Side-chain replacements in a minibinder against thioredoxin

A tryptophan, lying just before the active-site cysteines of thioredoxin, was the most distinctive residue of the site covered by a 91-residue helical minibinder.

The target sequence was: MSKQIINATKENFETILNETEGLVLVDFWAEWCGPCKIIAPILEQAAEEGKVQVVKVDVDTEQEIAAKFGIRGIPTLMLFKKGIKVGTKIGALSKSNLDDFISENS

The starting binder sequence was: PSELEREIAELDREMEELEREWEELVEEYEDLIEEDLNVRAKEYLMNFKLLAESVEGLSPEKKEFARRFLKGEVENFREILEEAKEEVRRQ

Every structure and outcome described here was predicted by computer, and none was measured in a laboratory. Binder helix 2 lay across target W32 and P35 and reached the strand carrying I90. Helix 3 flanked W32 and followed the target loop from I71 to I74. The starting design served as the first running best.

1. Y44K/F69L replaced two aromatic binder residues: Y44 had rested on target I90, and F69 among target W32, V59 and I71 to I74. Predicted binding was far weaker, and no reliable pose emerged. Loss of aromatic packing was a plausible cause, although the two replacements could not be separated.

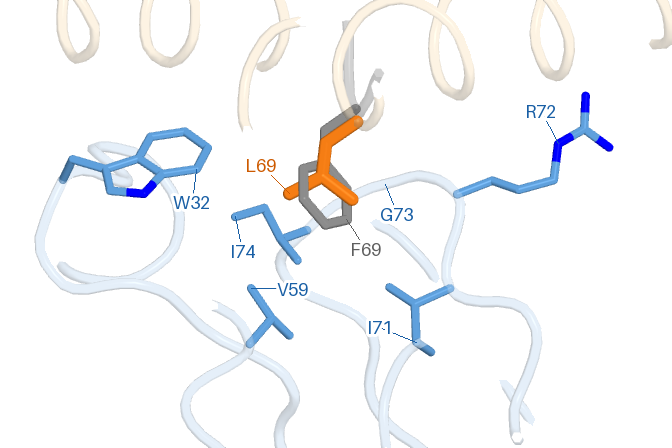
F69L beside target W32, V59, I71, R72, G73 and I74, with the old side chain gray, the new one orange and target residues blue. Each close-up shows one of several predicted models, with close polar atoms joined by dashes; some don't hold up in repeat predictions, and the text doesn't count them.

2. G72N/E73R/E79A altered helix 3. Binder G72 had grazed target R72, E79 had formed a salt bridge with it, and E73 had touched target G73 and hydrogen-bonded to the I74 backbone. Predicted binding weakened sharply, leaving the binder's placement uncertain. Removing acids and adding a positive charge probably suited the target arginine poorly.

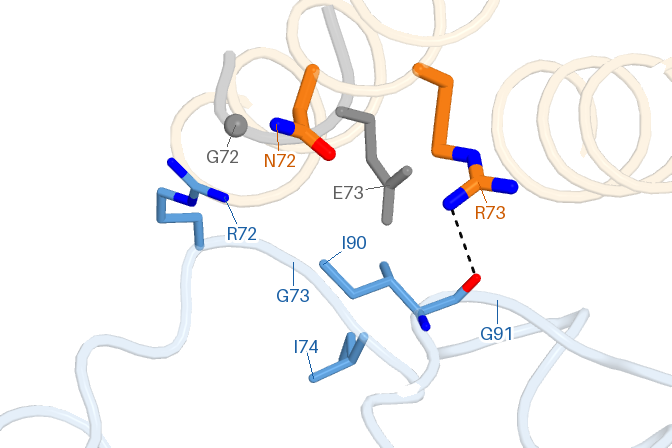
E73R and G72N with target R72, G73, I74, I90 and G91.

3. In L50I/K62E, the original leucine had lain against target P35, while the lysine had only brushed target D60. The design was predicted to bind much more weakly and gave no trustworthy pose. Glutamate may have repelled D60, or the beta-branched isoleucine may have fitted helix 2 less well.

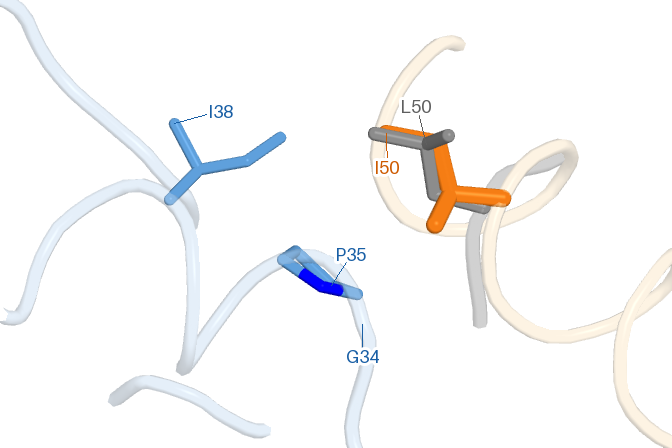
L50I, overlaid on the earlier design's pose, with target G34, P35 and I38.

4. N47H/A66D changed an asparagine that had touched target P35 and G91 and hydrogen-bonded to the I74 backbone, together with an alanine against target W32. Much weaker predicted binding followed, with no dependable arrangement of the chains. Histidine perhaps missed the backbone bond, and burying aspartate against tryptophan would be costly.

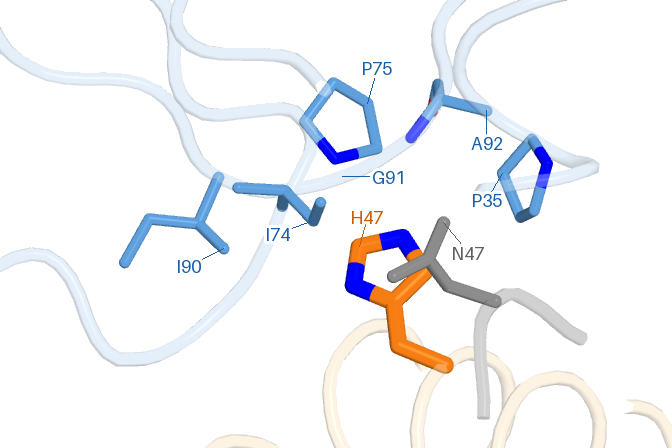
N47H among target P35, I74, P75, I90, G91 and A92.

5. L51R/F65M replaced a leucine nestled among target W32, C33, P35 and I74, and a phenylalanine on target V59 and Q63. Predicted binding was far weaker, and the complex could not be modelled with confidence. A charge in the leucine's nonpolar niche seemed the likelier problem.

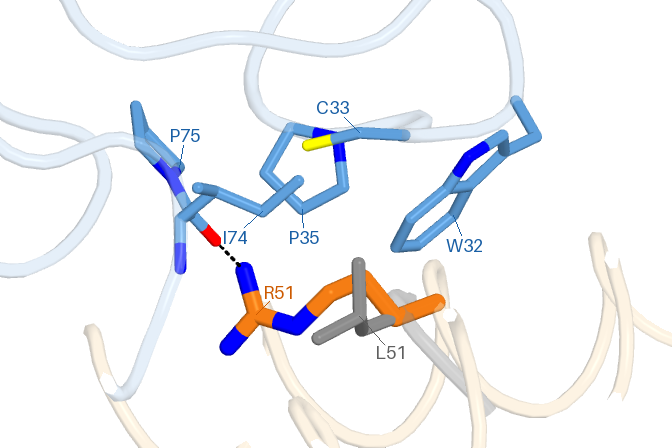
L51R with target W32, C33, P35, I74 and P75.

6. L51K/A66R changed the same leucine and the alanine that had faced target W32. The result was much weaker predicted binding and an unresolved interface. Both replacements brought long, charged chains to a hydrophobic surface, where they presumably could not stay hydrated.

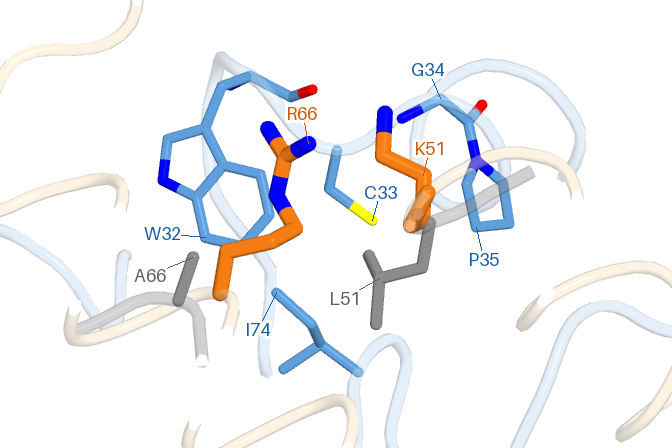
L51K and A66R, superimposed on the earlier design's pose, with target W32, C33, G34, P35 and I74.

7. N47R/S54D replaced two residues hydrogen-bonded to the target backbone, binder N47 at I74 and binder S54 at W32 and G34. Predicted binding became far weaker, and no convincing pose was found. Arginine may have been too long for this close approach, and aspartate could not donate a hydrogen bond as serine could.

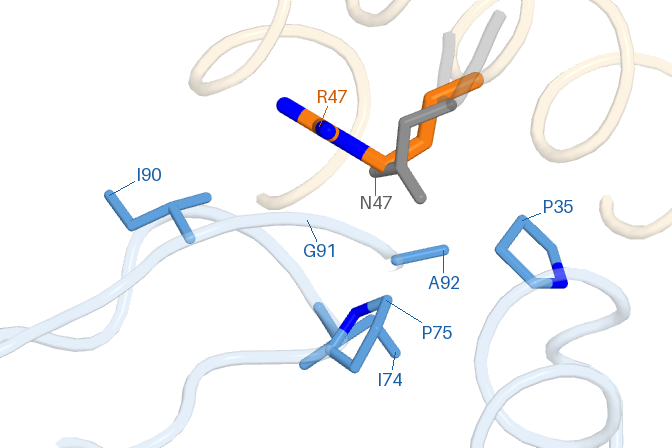
N47R beside target P35, I74, P75, I90, G91 and A92.

8. V55A/E79D shortened a valine that had touched target W32 and the glutamate paired with target R72. Predicted binding was weaker, so the starting design remained the running best. Binder D79 kept the salt bridge, whereas A55 made no consistent contact. Reduced cover of W32 or a poorer salt-bridge geometry could have accounted for the decline.

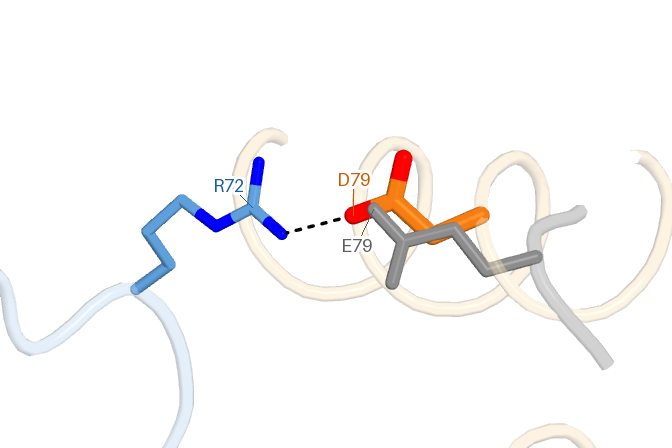
E79D opposite target R72.

9. A66Y/E75P exchanged the alanine on target W32 and a glutamate at the fringe of target R72. Binding was predicted to be much weaker, with the pose in doubt. Proline probably disturbed helix 3, and tyrosine may have crowded the tryptophan.

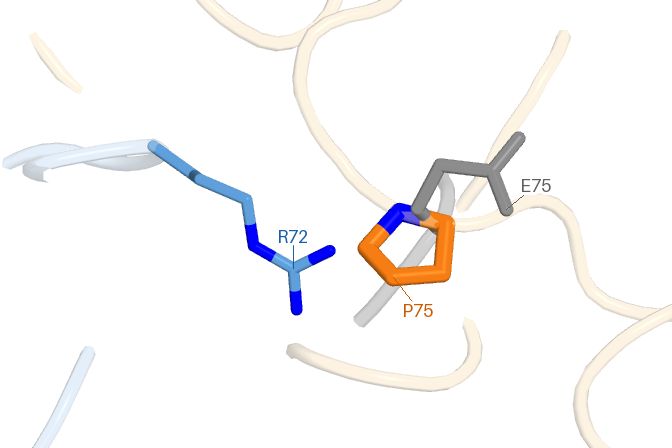
E75P, placed on the earlier design's pose, with target R72.

10. F65M/F69Y replaced the phenylalanine on target V59 and Q63 and the one between target W32, V59 and the I71 to I74 loop. Predicted binding was stronger, and this design became the running best. Binder M65 retained Q63, while Y69 retained V59 and the loop but left W32. Binder L50 gained packing on target I38 and K62 on W32, although V55 lost its contact with W32 and S54 its bond to that residue's backbone. Tyrosine plausibly preserved the ring's fit while adding a polar edge, but neither replacement could be credited alone.

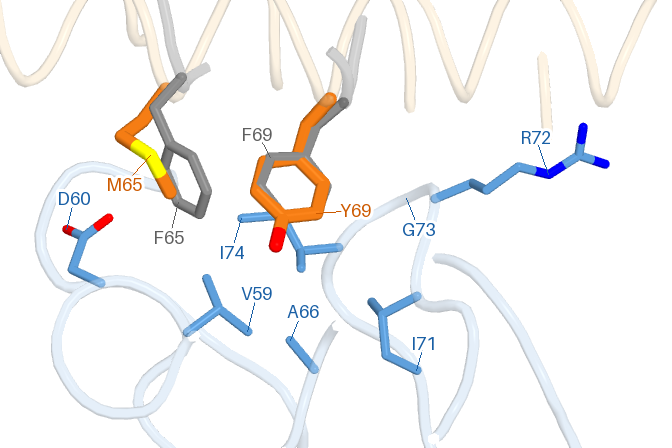
F69Y and F65M with target V59, D60, A66, I71, R72, G73 and I74.

11. L51E/Y69L changed the leucine among target W32, C33, P35 and I74, and the tyrosine spanning target V59 and the I71 to I74 loop. Relative to the new running best, predicted binding was far weaker. Binder E51 touched only W32 and P35, and L69 gained W32 but gave up V59 and R72. The salt bridge from binder K62 to target D60 also disappeared. New hydrogen bonds to the target backbone elsewhere apparently could not offset the poorer hydrophobic fit.

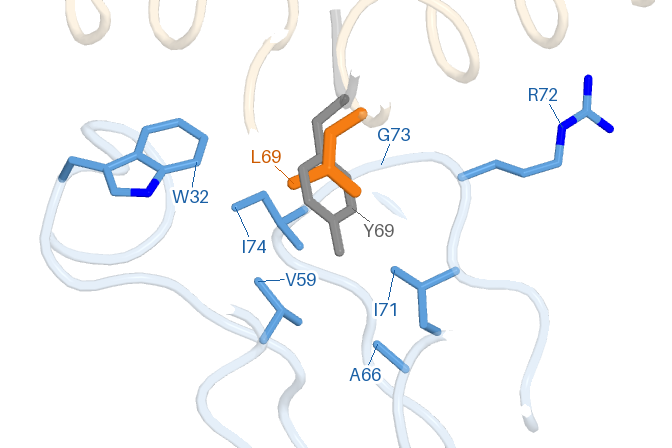
Y69L among target W32, V59, A66, I71, R72, G73 and I74.

12. N47F/N76W replaced two hydrogen-bonding asparagines: binder N47 had engaged the backbone of target I74 and A92, and N76 had engaged target R72. Predicted binding weakened greatly. Both rings found packing, F47 on target P35, P75, G91 and L93, and W76 on R72 and I90. However, the hydrogen bonds vanished, as did the salt bridge from binder E43 to target K89, suggesting that bulk was a poor substitute for these polar contacts.

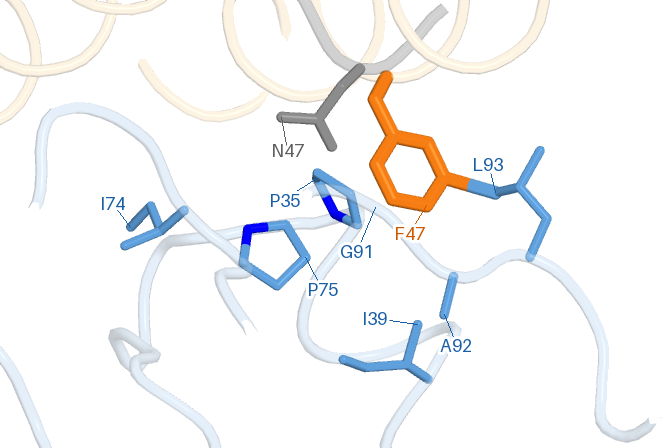
N47F with target P35, I39, I74, P75, G91, A92 and L93.

13. Before S54G/E79R, the serine had sat against target W32 and C33 and bonded to the G34 backbone, and the glutamate had paired with target R72. This design had much weaker predicted binding. Binder G54 scarcely reached W32, and R79 put a like charge near R72, which gained a salt bridge to binder E75. Repulsion, the missing serine bond and a more flexible helix could all have contributed.

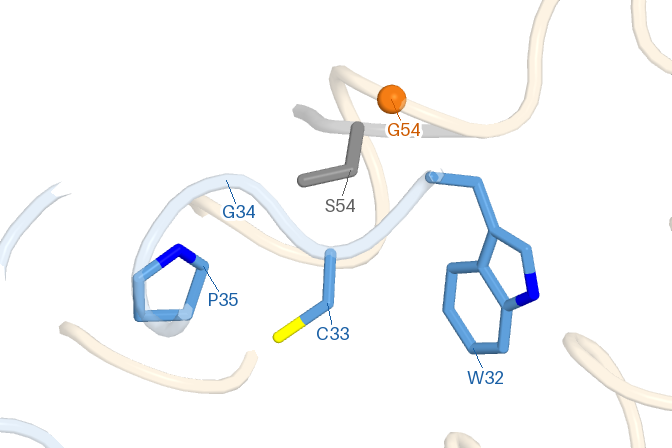
S54G beside target W32, C33, G34 and P35.

14. E19V/N76I changed a helix 1 glutamate without lasting target contact and the asparagine hydrogen-bonded to target R72. Stronger predicted binding resulted, and both replacements entered the running best. Binder V19 stayed out of the interface, while I76 leaned on R72, perhaps using the arginine's aliphatic stem. An indirect effect of V19 could not be excluded.

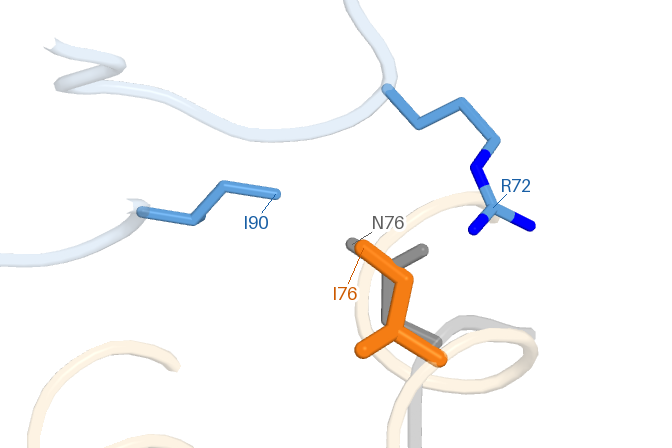
N76I with target R72 and I90.

15. M65K/I76D replaced the methionine on target Q63 and the isoleucine on target R72. Predicted binding was far weaker. Binder D76 formed a salt bridge with R72, but K65 only skimmed target W32 and D60. Binder N47 also lost its bond to target A92, and K62 its bridge to D60. The new charge pair seemingly did not repay these losses and the forfeited packing.

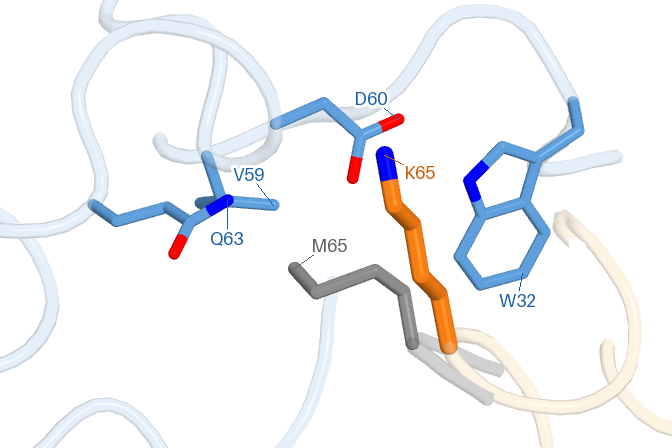
M65K near target W32, V59, D60 and Q63.

16. L51F/L58M exchanged two leucines on target W32, of which L51 had also touched C33, P35 and I74. Binding was computed to be much weaker. Binder M58 stayed on W32, but F51 kept only W32 and I74. Binder N47 lost its bond to the I74 backbone and S54 its packing on W32, suggesting that the ring, though hydrophobic, was too bulky for helix 2 to seat closely.

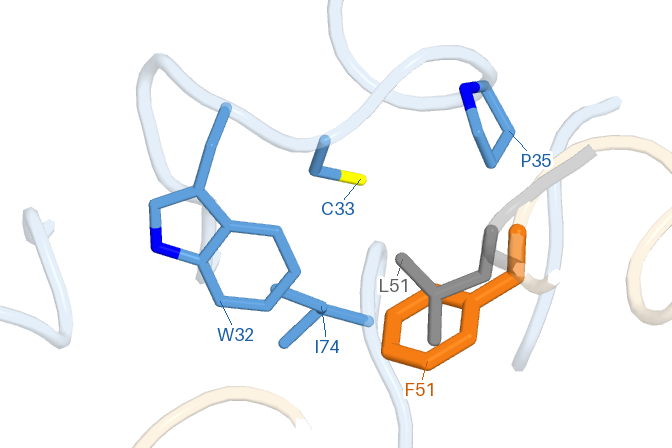
L51F with target W32, C33, P35 and I74.

17. Y44R/M46E/I76N replaced the tyrosine on target I90, a methionine with no persistent target contact, and the isoleucine on target R72. Predicted binding grew stronger, making this the running best. Binder R44 both lay against I90 and hydrogen-bonded to its backbone, N76 recovered its bond to R72, and E46 remained unengaged. Binder Y69 gained target W32, while L51 lost W32 and C33 and N47 lost its A92 bond. Arginine's nonpolar stem and donor tip plausibly suited the strand, although its contribution was not isolated.

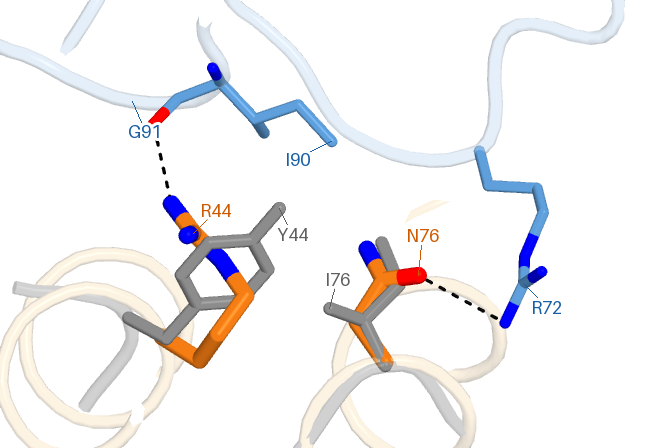
Y44R and I76N with target R72, I90 and G91.

Design 17 was the best overall. It carried E19V/Y44R/M46E/F65M/F69Y, had a confidently modelled interface, and was predicted to bind far more strongly than the start.

Its sequence was: PSELEREIAELDREMEELVREWEELVEEYEDLIEEDLNVRAKERLENFKLLAESVEGLSPEKKEMARRYLKGEVENFREILEEAKEEVRRQ

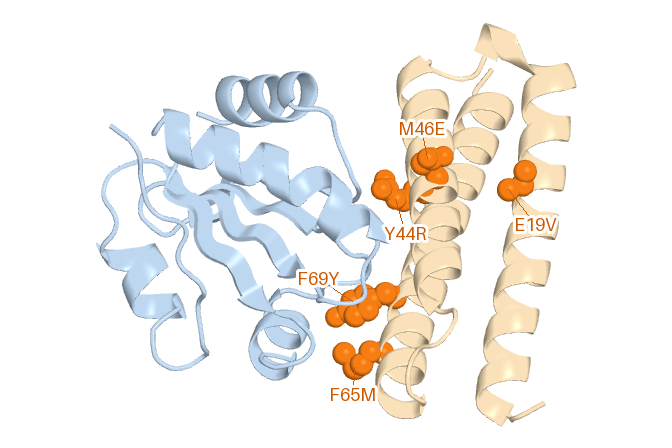
The final complex, with the target pale blue, the binder pale orange and side chains differing from the start as orange spheres.

The predictions favored a closely fitted, largely nonpolar centre: binder L50 and L51 on target P35, L58 and A66 on target W32, methionine at 65 on target Q63, and an aromatic ring at 69 between W32 and the target's I71 to I74 loop. Beside this centre, the compact polar residues N47 and S54 bonded to the target backbone at I74 and G34, and R44 did so at I90. At the rim, the binder acids E43 and E79 complemented target K89 and R72, while asparagine and isoleucine at 76 each appeared in improved designs.

Because replacements were always combined, the features to avoid remained inferences. The predictions disfavored designs with charge or extra bulk at binder positions 51 and 66, larger residues at 47, leucine at 69, loss of the serine at 54, proline within helix 3, or positive charge facing target R72.